Mutating an antibody Fv against an ECF sigma factor

The target is the RNA polymerase sigma-24 subunit, ECF subfamily, from Actinomycetes, possibly one domain of it: MDGQARLEEFADYAAARQSHLKRTAFLLCGDWHEAQDLTQTALLNLCKAWPRAKRADSIDAYAQKTLINAYLGGRRKRIREREVHAAVAVTATPFAREDQPDLRLALLAALAELPPRGRAVVVLRFWADFSIEATAAALECSTGNVKSHSSRALVRLRELLGDSLADFEYSREGGQR

The starting heavy and light chains, each numbered sequentially: VH: EVQLVESGGGLIQPGGSLRLSCVVSGFPFRYSVMSWIRQAPGKGLEWVSVIFIANPTKYADSVKGRFTISRDSSQNTLYLQMNSLRAEDTAVYYCARSNRVLDAWGQGTLVTVSS VL: DIQMTQSPSPLSASVGDRVTITCQASQDIDDELNWYQQKPGKAPKLLIHDADILEAGVPSRFSGSGSGTDFTFTISSLQPEDIATYYCQQDYTLPGTFGGGTKVEIK

Folding the sequences together gives this model.
Amino acid sequence: MDGQARLEEFADYAAARQSHLKRTAFLLCGDWHEAQDLTQTALLNLCKAWPRAKRADSIDAYAQKTLINAYLGGRRKRIREREVHAAVAVTATPFAREDQPDLRLALLAALAELPPRGRAVVVLRFWADFSIEATAAALECSTGNVKSHSSRALVRLRELLGDSLADFEYSREGGQR
Amino acid sequence: EVQLVESGGGLIQPGGSLRLSCVVSGFPFRYSVMSWIRQAPGKGLEWVSVIFIANPTKYADSVKGRFTISRDSSQNTLYLQMNSLRAEDTAVYYCARSNRVLDAWGQGTLVTVSS
Amino acid sequence: DIQMTQSPSPLSASVGDRVTITCQASQDIDDELNWYQQKPGKAPKLLIHDADILEAGVPSRFSGSGSGTDFTFTISSLQPEDIATYYCQQDYTLPGTFGGGTKVEIK
């Protein structure tokens, strides 16, 4: 494939999907700066792998896998930055439902309390609407492993949020329907 | 700079009550997971209680029903109310922040339960 | 509850020695294990999290490894300031449980 045509094709994809990738990155990182850096890293890696990504069953799934792999590879840095980003996230979230800032901040803090792999599972399954099979493929693990991590992560979220988790589910349903 | 400062320890008779405080600064306390960990003299670390982001709580079996963890986010203060104290509750009590891991600890306050 | 078994305890070594401490979980905890250092009279300090990730500002002579049930903490060249008790802790289930500790002394 001609290098110019390949670059144009990738650029069109990136322009169309960059915002969605950045929102996913924000749920993982809790900060717009880190989310932007992660998204750019993922887009760079996707560009390098564009011939393989084009032949995948889903380019969007491939891109999300690329983002998640970049996120998991940087776990040490993100733990340190979570301390700072939990404070900063108050001011710069793409999910600002104008009437529920406390619930939004509690959810972001709760996601930050999940182990990185459990957090990735929750974000892929319930924010990005990946199937169990697609999540397993993205994380390069078994479907049983995805179910186990999902179950543990949901138990942890209920411990962290208590009754507030039910409020989030109600608000999400109301806001999205 | 993250700071955690415990206070309220002291000498108390068995069956007595004591309230520990931990004043914090340098992080968003309202949305933090906070724990009390204790260490009996010459012994290892033992988790006592945790308060989660939206204020659910959990307790070690050895203190359940006797101890109550709570917080006042407006005062940046974590509390541990200790009732029906026993000799085996003698320990240094630390407050600690969880940011997925226990990455910040206070210097501790000593509770001695003795006749 | 997940039980954490730590060995050896105690441990004596000379300055410059390689020191190894092990920690075993009663069930698979993936890589969700942390290591703390407690110097005499001081509060514990986080050194390593997620089995092998060094906390910021921690000297590179400290390292960790392992997954599943068996974990290892290593000081590559023991220094006098490393006299402390070292604890492992699982955070696979909340709240996490600690190992019994390993007191490291200089011969």

All structures and binding effects described here come from computation, and none has been measured.

1. What happens when the starting design takes heavy F52Y and heavy R97K? The modelled interaction stays about as strong, and the starting design remains the parent, the design on which the next trial builds. Tyrosine at heavy 52 rests against target E159 and L160 just as phenylalanine does. Heavy K97 only grazes target E83, where arginine makes a salt bridge, which suggests that this bridge is not essential.

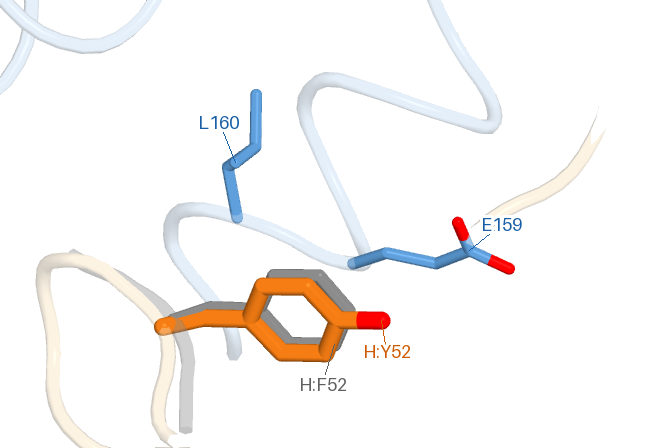
Heavy F52Y beside target E159 and L160, with the old side chain gray, the new one orange and the target's residues blue. Throughout, dashed lines are the polar contacts of just the one model drawn; the text goes by what most predictions agree on, which may be fewer bonds.

2. How does the design fare with heavy Y31N and heavy I53G? The modelled interaction gets much weaker. In the parent, heavy Y31 hydrogen-bonds to target D102 and lies against L105 and A106, while heavy I53 covers a nonpolar patch of target A106, A109, A110 and L160. The mutant cannot be placed reliably on the target. Both mutations remove hydrophobic bulk, a likely cause, though their effects cannot be separated.

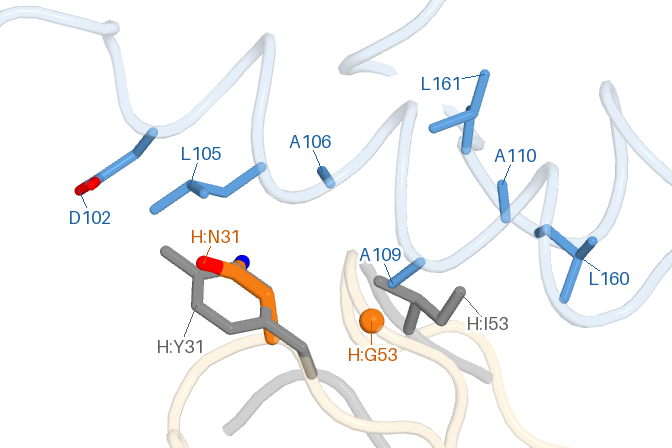
Heavy Y31N and I53G with target D102, L105, A106, A109, A110 and L160.

3. What comes of pairing heavy R100E with light L94Y? A far weaker modelled interaction results. The parent's heavy R100 lies along target E113, L114 and P115, and its light L94 leans on target R156. No dependable pose emerges for the mutant. Glutamate at heavy 100 may be repelled by target E113, but the larger ring at light 94 could also be responsible.

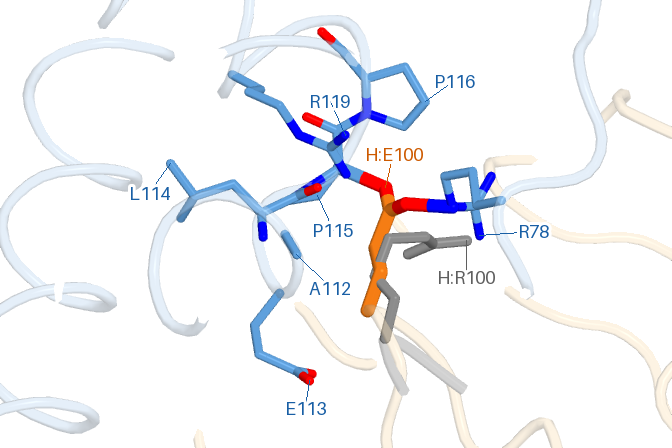
Heavy R100E among target E113, L114, P115 and R119.

4. Do light Y92E and light T93Y change the prediction? Yes, they weaken the modelled interaction. Light Y92 in the parent presses against target R152 and uses its backbone to hydrogen-bond to R152 and R156, whereas light T93 hardly reaches target R156. Glutamate might seem a natural partner for these arginines, but it gives up the ring's packing surface. That explanation is tentative, since two residues change and the mutant's pose is uncertain.

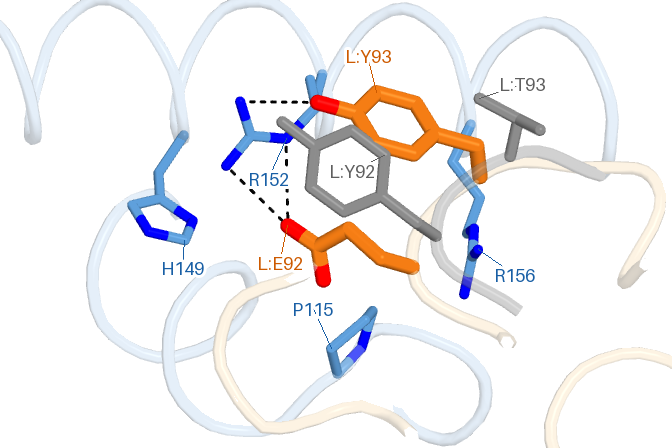
Light Y92E and T93Y near target H149, R152 and R156.

5. What do two tryptophans, heavy I53W and light E55W, do? The modelled interaction gets weaker, and the new contacts cannot be predicted with confidence. Light E55 has no lasting contact in the parent, so suspicion falls on heavy 53, which fits against target A106, A109, A110 and L160. Together with the glycine in trial 2, this hints that the patch suits a medium-sized hydrophobic side chain.

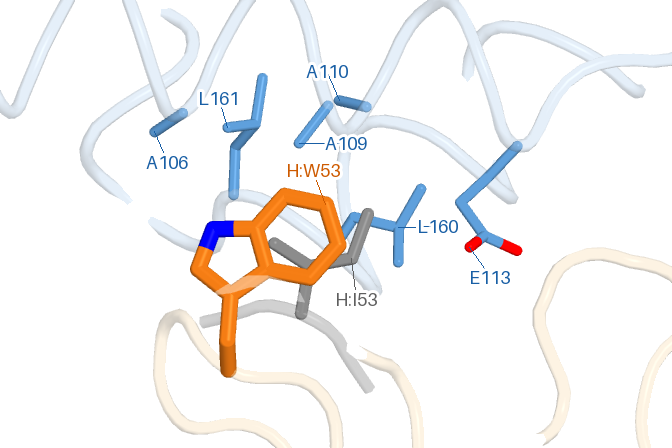
Heavy I53W facing target A106, A109, A110 and L160.

6. What if heavy R30Y and heavy Y31R exchange two neighboring side chains? The exchange leaves the modelled interaction weaker. In the parent, both engage target D102, heavy R30 through a salt bridge and heavy Y31 through a hydrogen bond. The mutant has no trustworthy pose, but a charged residue at heavy 31 plausibly suits target L105 and A106 less well than a ring does.

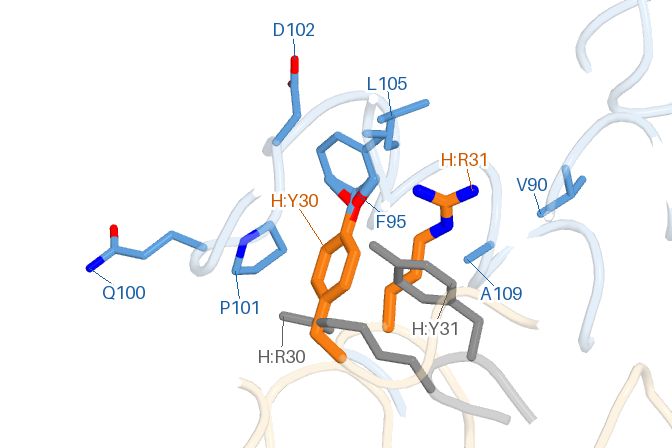
Heavy R30Y and Y31R around target P101, D102 and L105.

7. Where do heavy P56N and heavy D103E lead? The modelled interaction gets stronger, and this design becomes the parent. Proline at heavy 56 rests on target L160, whereas asparagine hydrogen-bonds to the backbone of target E159, something proline has no donor for. Heavy 103 makes no steady contact before or after, and heavy P28 loses touch with target A87. The new hydrogen bond is the likeliest source of the gain, although an indirect effect of heavy E103 remains possible.

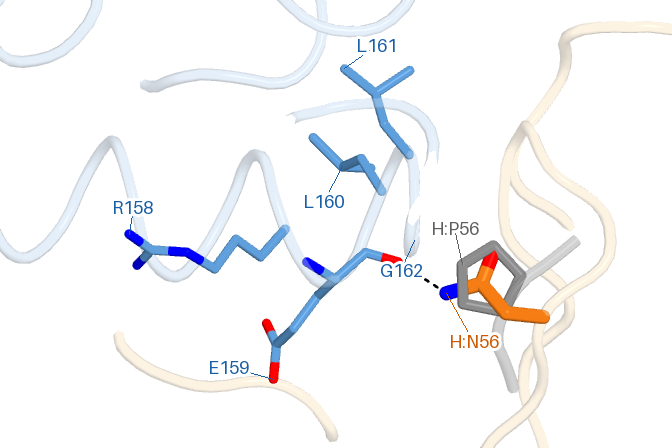
Heavy P56N beside the target stretch from R158 to G162.

8. How does the new parent respond to heavy R100K and light I53V? Its modelled interaction becomes much weaker. Heavy R100 lies against target L114 and P115, with a hydrogen bond from its backbone to target E113, and light I53 touches target R75. Lysine keeps the charge and valine keeps the branched, nonpolar character. With no reliable mutant pose, the contacts do not explain so large a loss.

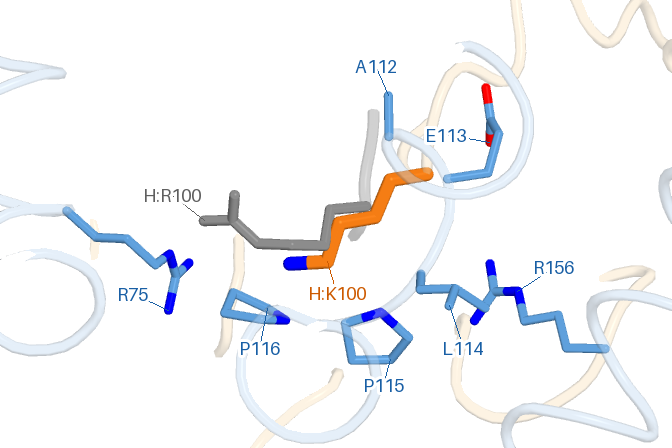
Heavy R100K with target E113, L114, P115 and P116.

9. What is the effect of heavy N56V with heavy E103R? The pair weakens the modelled interaction. Valine's side chain cannot hydrogen-bond to the backbone of target E159 and only brushes that residue. The binder shifts, parting light L94 from target R156 while light D30 gains a hydrogen bond to target H149. This fits a useful role for heavy N56, though the charge reversal at heavy 103 may matter even without a steady contact.

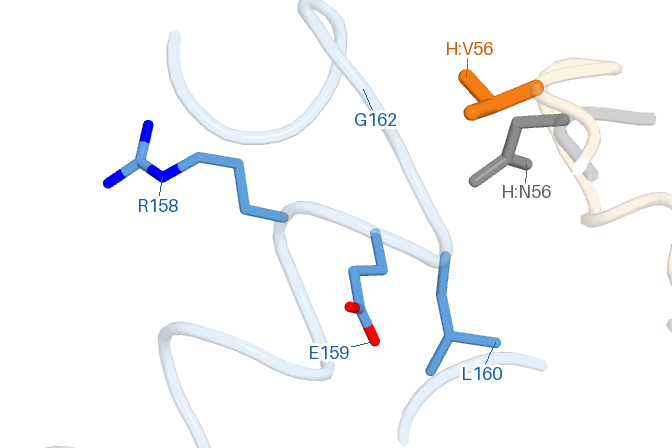
Heavy N56V near target R158, E159 and L160.

10. And what of heavy R100E combined with heavy E103Q? The modelled interaction is far weaker, with no convincing placement for the mutant. Heavy E103 has no regular target partner to lose, while heavy R100 sits by target E113, L114 and P115. Glutamate at heavy 100 now accompanies a large loss alongside two different mutations, so it is the probable culprit, perhaps because its charge lies close to target E113.

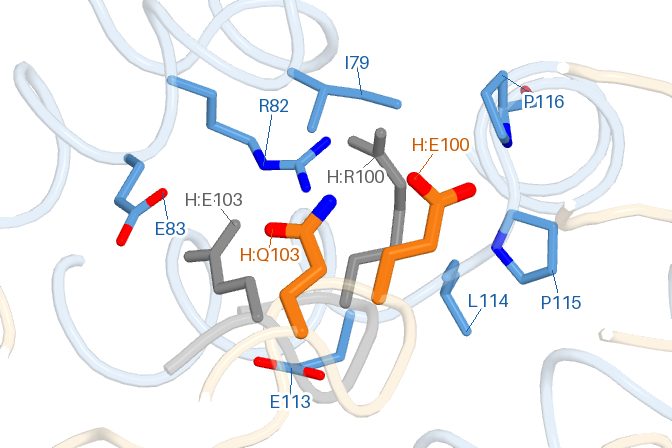
Heavy R100E and E103Q with target R82, E83, E113, L114 and P115.

11. Which way do heavy P28E and light D50F move the design? They move it toward a weaker modelled interaction. Heavy E28 just reaches target H85, where proline has no stable contact, and light F50 settles on target P115 and P116, where aspartate only skims P116. However, the pose shifts, breaking the backbone hydrogen bond between heavy A54 and target L160 and separating light L94 from target R156. The added packing apparently fails to offset these losses, or the removal of an acid near an arginine-rich surface.

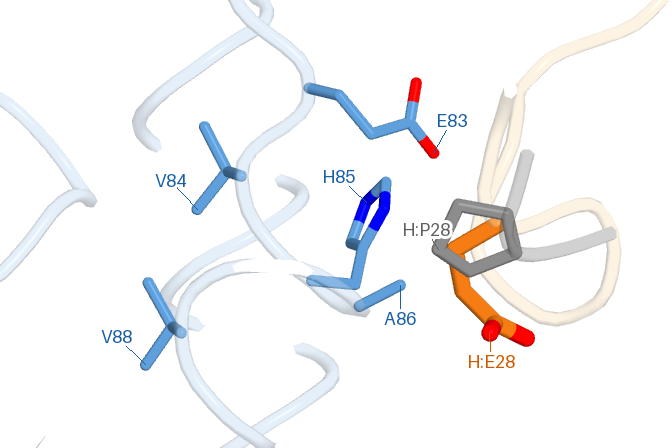
Heavy P28E next to target E83, V84, H85 and A86.

12. What follows from heavy A54M and heavy R100Y? The modelled interaction strengthens, and both mutations pass into the next parent. In a shifted pose, heavy M54 gives up alanine's backbone hydrogen bond to target L160 but reaches beyond L161 to P101 and S164. Heavy Y100 leaves arginine's place at target L114 and P115 to lie against E113, R156 and L160 and hydrogen-bond to E159, while heavy K58 loses its salt bridge to target E159. Broader packing may help, as may removing a positive charge near target R119, but neither mutation is tested alone.

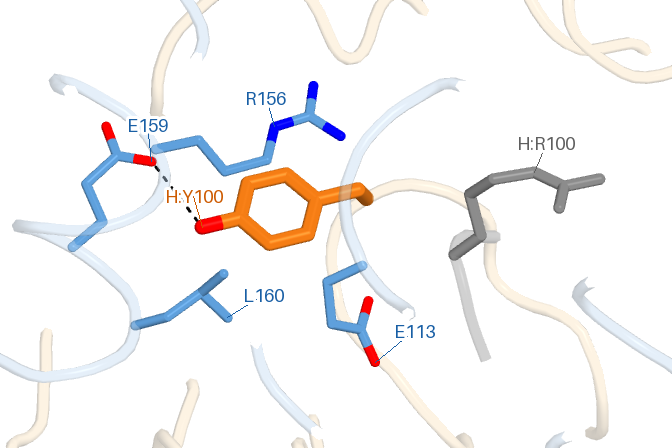
Heavy R100Y with target E113, R156, E159 and L160, the old binder laid onto the new pose.

13. How do heavy S98R and light H49Q turn out? They give a stronger modelled interaction and are carried forward. Serine's hydrogen bond to target E113 becomes a salt bridge with added packing, although heavy R98 also comes near the like charge of target R156. Light 49, a framework position, trades its hydrogen bond and packing with target R80 for contact with I79. The pose shifts again: heavy K58 regains target E159, and heavy Y100 leaves target R156, E159 and L160 for L114 and a backbone hydrogen bond to E113. The new salt bridge is an appealing explanation, but it is not isolated from these other changes.

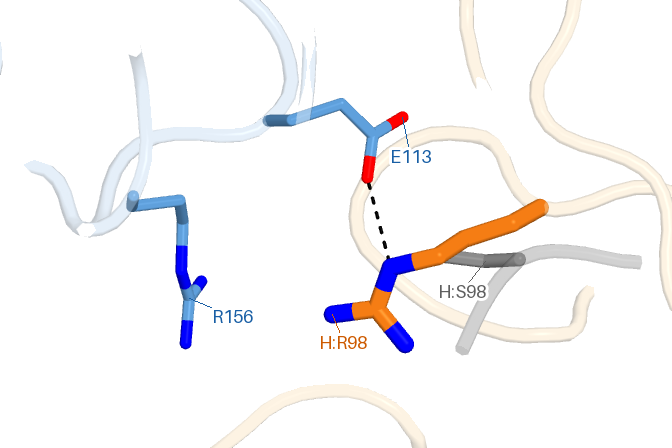
Heavy S98R with target E113 and R156.

14. What happens when heavy N56P and heavy R98S restore two starting residues? The modelled interaction gets much weaker. These mutations remove the side chains that hydrogen-bond to the backbone of target E159 and form a salt bridge with target E113, and no clear pose remains. Since the starting design accommodates both proline and serine, the mutations adopted since may depend on these two polar contacts.

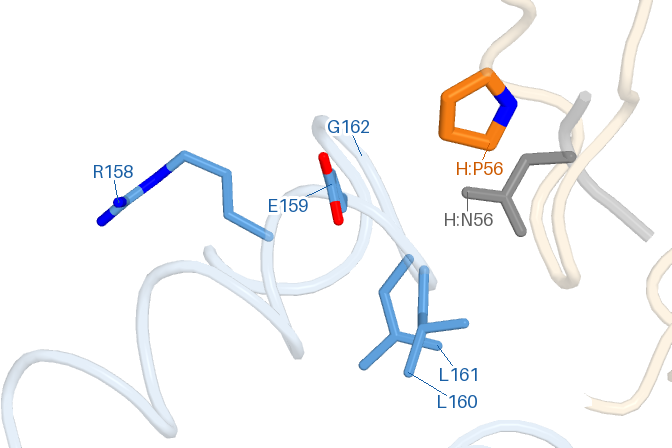
Heavy N56P alongside target R158, E159, L160 and L161.

15. Do heavy F52S and heavy R98M make a difference? They do, leaving a far weaker modelled interaction. Heavy S52 still touches target L160 but lacks the ring's contact with E159. Heavy M98 still lies against target E113 but cannot form a salt bridge. New contacts, heavy Y100 with target P116 and light L94 with target E159, evidently do not compensate, so the ring, the charge or both appear important.

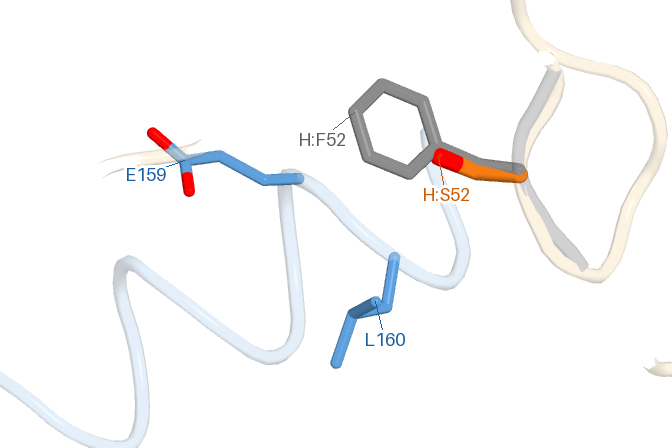
Heavy F52S opposite target E159 and L160.

16. What do heavy Y31I and heavy Y100D bring? The modelled interaction weakens, and the parent stands. Heavy I31 keeps contact with target L105 but loses A106 and D102, including tyrosine's hydrogen bond to the D102 backbone. Heavy D100 gains salt bridges to target R75 and R82 and keeps its backbone bond to E113, yet forfeits the ring's packing on E113, L114 and P115. Heavy V33 also loses target E113. The new charge pairs seem not to repay what the two rings provide.

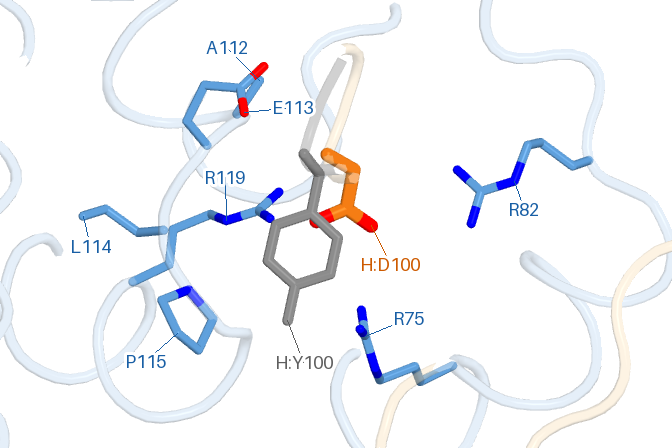
Heavy Y100D amid target R75, R82, E113, L114 and P115.

The best design overall comes from trial 13 and carries heavy A54M, P56N, S98R, R100Y and D103E with light H49Q. Its modelled interaction is much stronger than that of the starting design, and its interface is predicted with confidence.

Its sequences are: VH: EVQLVESGGGLIQPGGSLRLSCVVSGFPFRYSVMSWIRQAPGKGLEWVSVIFIMNNTKYADSVKGRFTISRDSSQNTLYLQMNSLRAEDTAVYYCARRNYVLEAWGQGTLVTVSS VL: DIQMTQSPSPLSASVGDRVTITCQASQDIDDELNWYQQKPGKAPKLLIQDADILEAGVPSRFSGSGSGTDFTFTISSLQPEDIATYYCQQDYTLPGTFGGGTKVEIK

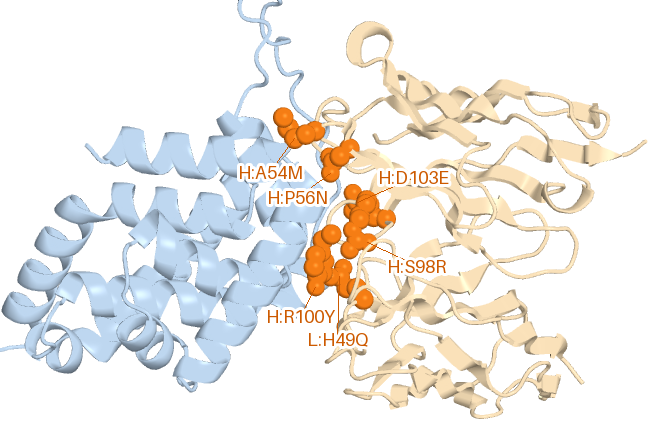
The whole final complex, with the target pale blue, the binder pale orange and the side chains that differ from the start as orange spheres.

What, then, does this target want from a binder? The predictions favor hydrophobic cover for the target's helical surface at L105, A106, A109, A110, L160 and L161. That means tyrosine at heavy 31, an aromatic ring at heavy 52, a medium-sized branched residue at heavy 53 and a longer nonpolar one at heavy 54. Around this patch they favor polar anchors: heavy N56 for the backbone of target E159, heavy K58 for its acidic side chain, and heavy R98 for target E113. Tyrosine at heavy 100 adds packing along target E113 to P115.

On the light chain, the favored design meets the target's arginines with both acids and packing. Light E32 pairs with target R152 and R156, light D50 with target R75, and light D52 with target R76, while light Y92 and L94 rest against target R152 and R156 respectively.

The predictions disfavor losing the rings at heavy 31, heavy 52 or light 92, placing glycine or tryptophan at heavy 53, removing the anchors at heavy 56 and 98, and putting an acid or lysine at heavy 100. Because every trial changes two residues, these preferences are firmer for the combinations tried than for any single position.